User: What surface of the target does the binder cover?

Expert: The target is a bacterial peptidase M15, possibly one domain of it, and the binder is a nanobody. It covers one face of a helix and the loops around it, a surface that mixes hydrophobic and charged side chains. Every structure and outcome here is computed by comparing predicted complexes, and none is measured.

User: These are the sequences, numbered sequentially along each chain, with no antibody numbering scheme.

Target: MGDLSKDFSRNEFSCKCGCGLDDVNPALITVLQDLRDWFRQPVTINSGCRCYDHNEAVQKKANPNYIANSSKSQHMLCAAADIVVKGISAGEVSRHLDIQYPNQCGIGSYNSFTHIDVRQRKARW

Starting nanobody: QVQLQESGGGLVQPGGSLRLSCAASGDISKFKLHGWYRQSPGKQRELVATIFSSGSTFHVYSVKGRFTISRENAKNAWYLQMNSLKPEDTGVYYCHALKGVFDESWGQGTQVTVSS

Each step mutates the incumbent, the best design so far. What does F58D in the nanobody's CDR2 do?

Expert: The F58 ring lies against the target's L4, R10, D23 and V24. With aspartate there, the design ranks lower, and the model cannot place it reliably. Losing the ring and bringing a negative charge near the target's D23 could both contribute.

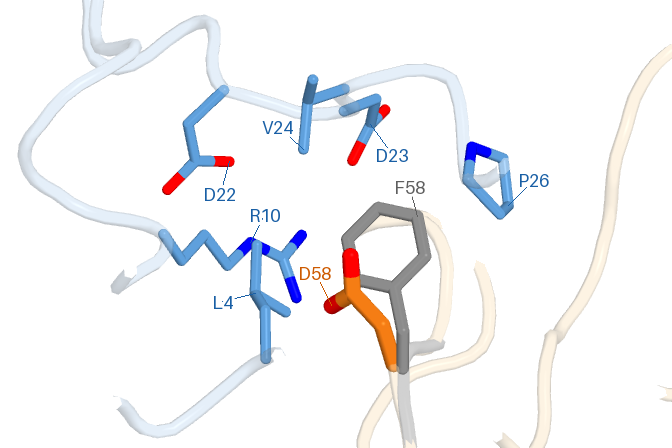
F58D, laid onto the earlier pose near target L4, R10, D23 and V24, with the old side chain gray, the new one orange and target residues blue. The close-ups each come from a single predicted structure, whose polar contacts are dashed; the text follows the consensus of the predictions, so the two can differ.

User: What about S56G, also in CDR2?

Expert: S56 rests against the target's L4. Predicted affinity rises with glycine, so this becomes the incumbent. G56 only grazes the target's D3 and L4, while nanobody F58 loses target V24, and framework residues V60 and Y61 lose target D23. The contacts don't explain the gain, though glycine may let the loop turn more comfortably.

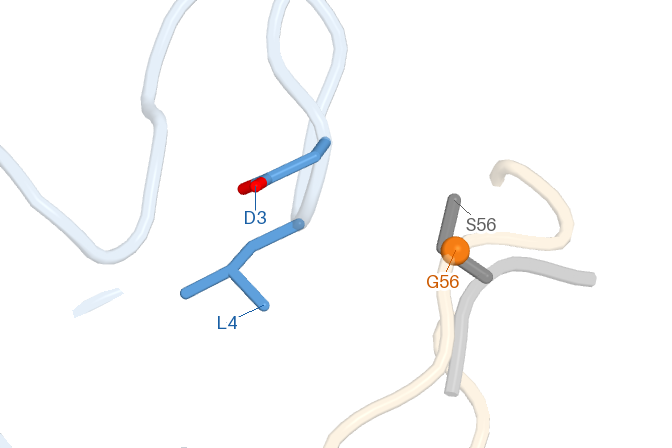
S56G beside target D3 and L4.

User: With G56 in place, how does F52M fare?

Expert: F52, in CDR2, sits against a hydrophobic cluster on the target: L4, P26 and I29. The mutation is predicted to destabilize the complex greatly, and no dependable pose emerges. Methionine is hydrophobic too, but its flexible chain probably cannot replace a flat, rigid ring.

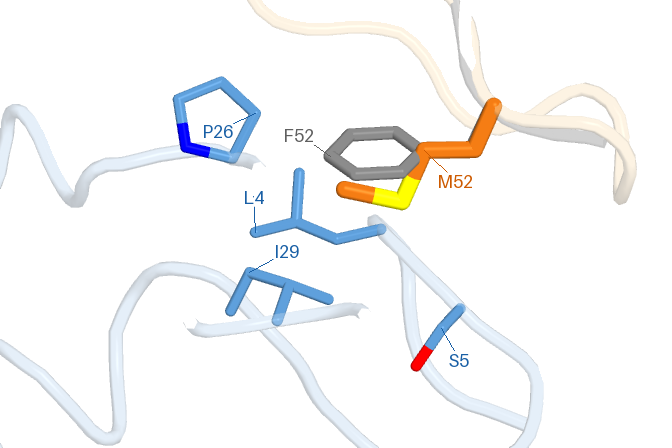
F52M, laid onto the earlier pose by target L4, P26 and I29.

User: And V101P in CDR3?

Expert: The nanobody's V101 touches the target's T30, V31 and Y101. The modelled interface improves greatly, and the incumbent now carries S56G+V101P. Proline keeps target V31 and Y101 and gives up T30, which the nanobody's L33 now reaches. Because proline restricts the backbone, it may hold CDR3 in a shape that suits this surface while still offering a nonpolar face.

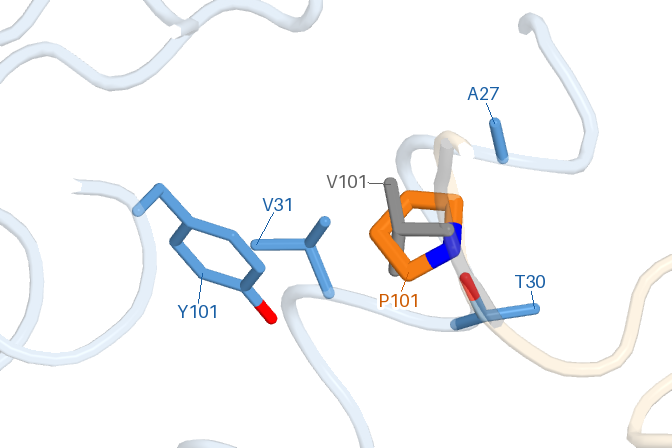
V101P among target T30, V31 and Y101.

User: What happens next door, with F102M?

Expert: The nanobody's F102 nestles among target Y101, Q104, C105, V118 and Q120. The methionine variant ranks far lower and finds no convincing placement. A broad ring can meet all these loop residues at once, which a narrow chain probably cannot.

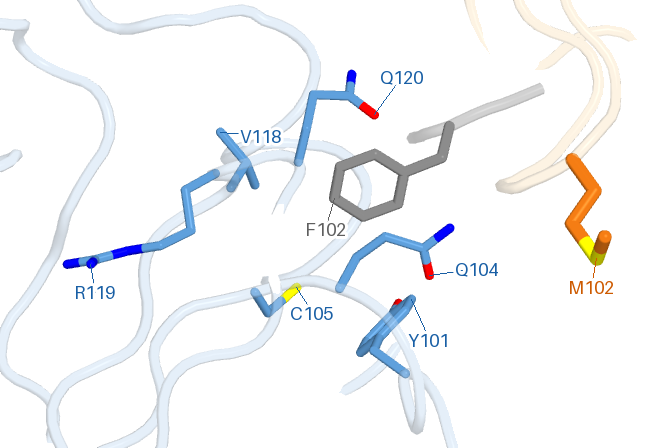
F102M, laid onto the earlier pose among target Y101, Q104, C105, V118 and Q120.

User: Back in CDR2, what does F58N do?

Expert: In this incumbent, F58 contacts the target's L4, R10 and D23. Predicted affinity falls sharply, and the binding geometry is uncertain. Asparagine is neutral, so charge alone seems unlikely to explain the aspartate result. Both residues are short and polar, poor partners for the target's L4.

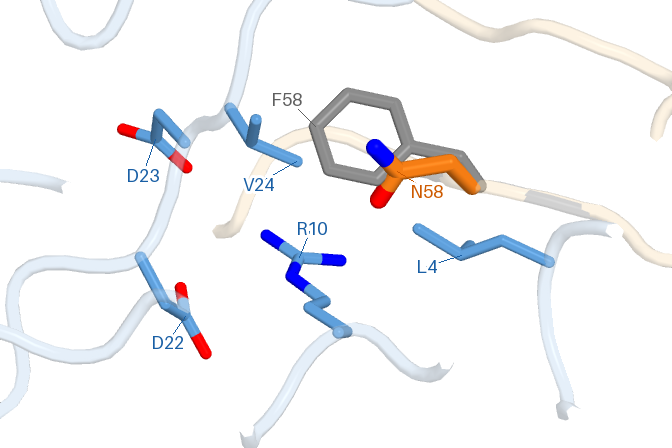
F58N, laid onto the earlier pose near target L4, R10 and D23.

User: How does F102L compare with the incumbent?

Expert: It replaces the same CDR3 ring that lies among target Y101, Q104, C105, V118 and Q120. The modelled interface deteriorates badly, again without a trustworthy pose. Since both leucine and methionine fall short, this site seems to need aromatic shape as well as hydrophobicity.

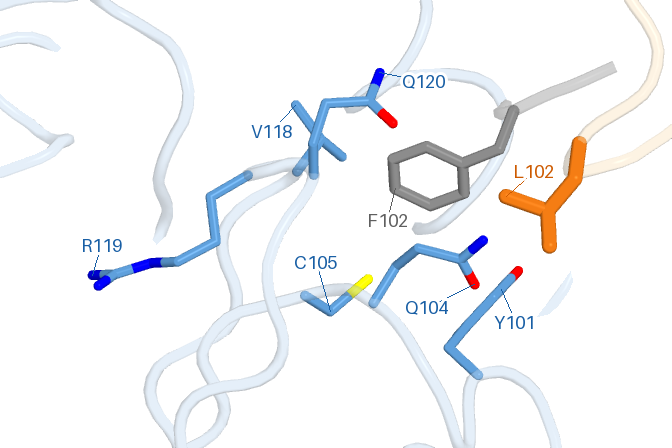
F102L, laid onto the earlier pose among target Y101, Q104, C105, V118 and Q120.

User: And the same mutation in CDR2, F52L?

Expert: F52 spans the target's L4, P26 and I29. With leucine the design ranks far lower, and the model settles on no reliable arrangement. The shorter, branched side chain probably cannot cover the whole cluster.

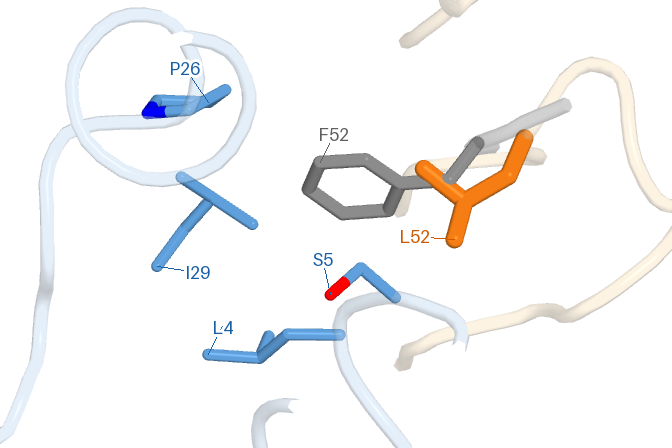
F52L near target L4, P26 and I29.

User: What about F52W?

Expert: This puts a larger aromatic where phenylalanine meets target L4, P26 and I29. It is predicted to destabilize the complex severely. W52 hydrogen-bonds to the backbone of target L4 and touches L4, S5, I29 and T30, but the pose shifts. The nanobody's S54 gains target M1 and K6, and its L98 gains P26. However, its L47, T50 and residue 52 itself all leave P26, and its L33 leaves T30. Tryptophan seems too bulky for the original fit, so phenylalanine may be favored for both size and shape.

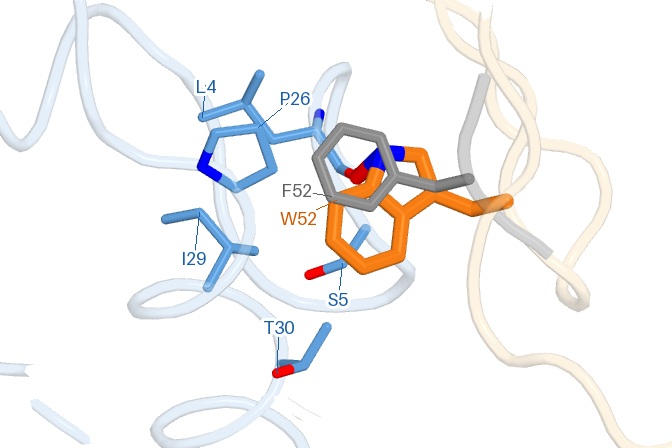
F52W with target L4, S5, P26, I29 and T30.

User: What does F58E do?

Expert: It puts an acid in place of the ring that touches target L4, R10 and D23. Predicted affinity falls steeply. E58 keeps contact with L4 and even forms a salt bridge with R10. That pairing probably cannot repay the cost of pulling a charge out of water, particularly with the target's acidic D22 and D23 nearby.

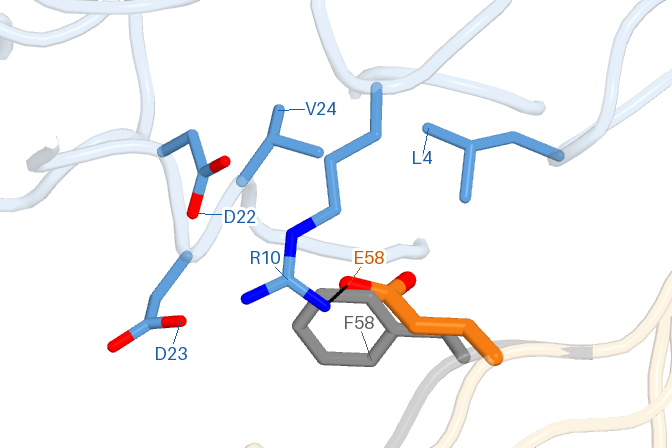
F58E near target L4, R10, D22 and D23.

User: And K32E in CDR1?

Expert: The nanobody's K32 leans on target T30 and forms a salt bridge with D34. Reversing the charge makes the design rank far lower. E32 still touches T30 but now sits close to the equally negative D34. Elsewhere, nanobody F58 and V60 regain target V24 and D23 respectively, and F102 loses Q120. Turning an attraction into a repulsion is the likeliest cause.

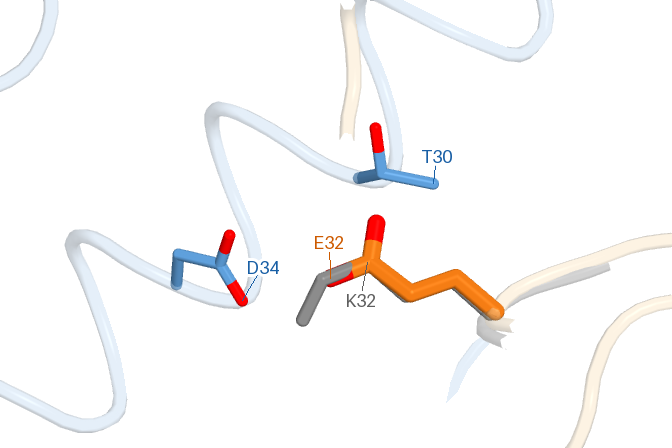
K32E beside target T30 and D34.

User: How does F58L fare?

Expert: Here leucine replaces the CDR2 ring against target L4, R10 and D23. The modelled interface improves, making S56G+F58L+V101P the incumbent. L58 touches the target's L4, R10 and V24. The nanobody's V60 regains target D23, and the Y61 backbone hydrogen-bonds to it again, although framework K64 comes near the like-charged target R10. A compact hydrophobic side chain may preserve the nonpolar contact while letting the framework settle closer.

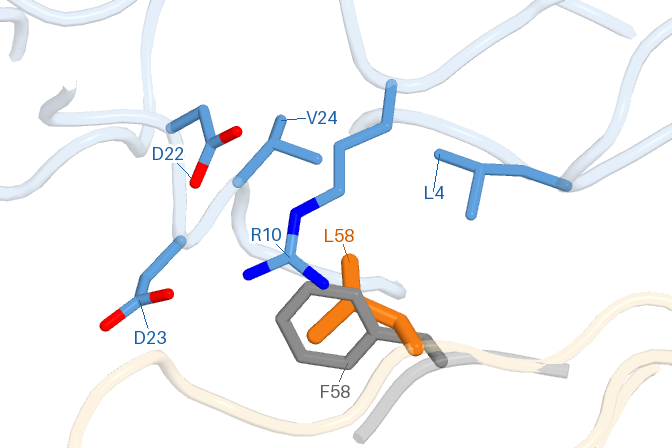
F58L near target L4, R10, D23 and V24.

User: What about D103R in CDR3?

Expert: The nanobody's D103 has no consistent contact with the target. Predicted affinity is essentially unchanged, and the incumbent stays. Arginine finds no lasting partner either, which probably explains why reversing this charge matters so little.

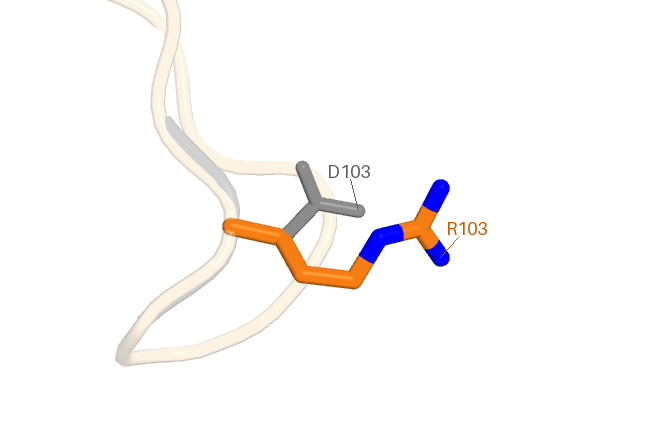
D103R, with no target residue close enough to be drawn.

User: And L58R?

Expert: The incumbent's L58 lies against target L4, R10 and V24. With arginine, the design ranks far lower. R58 touches the target's L4, forms a salt bridge with D23 and hydrogen-bonds to the V24 backbone, but it also brings its positive charge near R10. Nanobody F102 gains target R119, while V60 and Y61 lose D23 and K64 moves away from R10. With both charges on this part of the target, a side chain of either sign probably meets a repulsive neighbor.

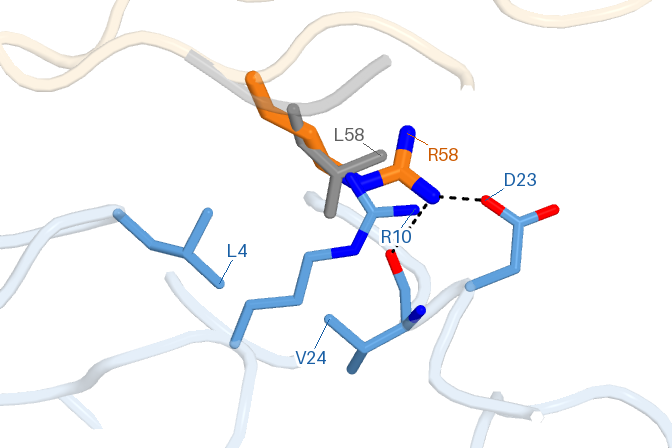
L58R among target L4, R10, D23 and V24.

User: What does K32N do?

Expert: It removes the charge from the CDR1 lysine that touches target T30 and pairs with D34. Predicted affinity falls, so the lysine stays. N32 keeps T30 but has no salt bridge. The drop is milder than with glutamate, which suggests that losing the attraction costs something and adding repulsion costs more.

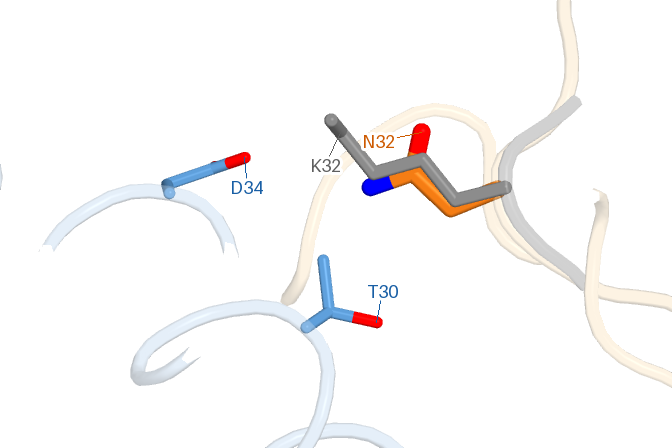
K32N beside target T30 and D34.

User: Which design comes out best overall?

Expert: S56G+F58L+V101P ranks far higher than the start, with the largest single gain coming from V101P. Its interface is predicted with confidence, though whether it really binds is unknown.

Its sequence is: QVQLQESGGGLVQPGGSLRLSCAASGDISKFKLHGWYRQSPGKQRELVATIFSSGGTLHVYSVKGRFTISRENAKNAWYLQMNSLKPEDTGVYYCHALKGPFDESWGQGTQVTVSS

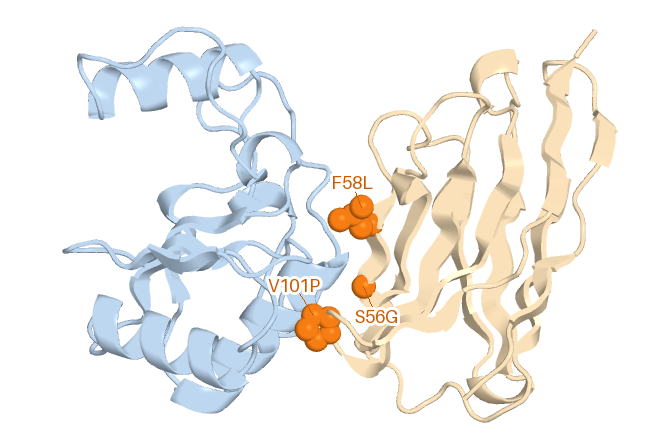
The whole final complex, with the target pale blue, the nanobody pale orange and the side chains that differ from the start as orange spheres.

User: So what does this target want from a binder?

Expert: The predictions favor two phenylalanine anchors on the nanobody: F52 against target L4, P26 and I29, and F102 among target Y101, Q104, C105, V118 and Q120. They also favor a positive side chain at nanobody position 32 facing target D34, a compact hydrophobic one at 58 by target L4 and V24, proline at 101 against target V31 and Y101, and glycine at 56.

The nanobody's L33, L47 and T50 surround target P26, and backbone hydrogen bonds involving its H59 and Y61 reach target R10 and D23, but no step mutates these positions. Nanobody position 103 appears to tolerate either charge.

The predictions argue against leucine or methionine at either anchor, tryptophan at 52, an acid at 32, and polar or charged residues at 58, even those that form a salt bridge.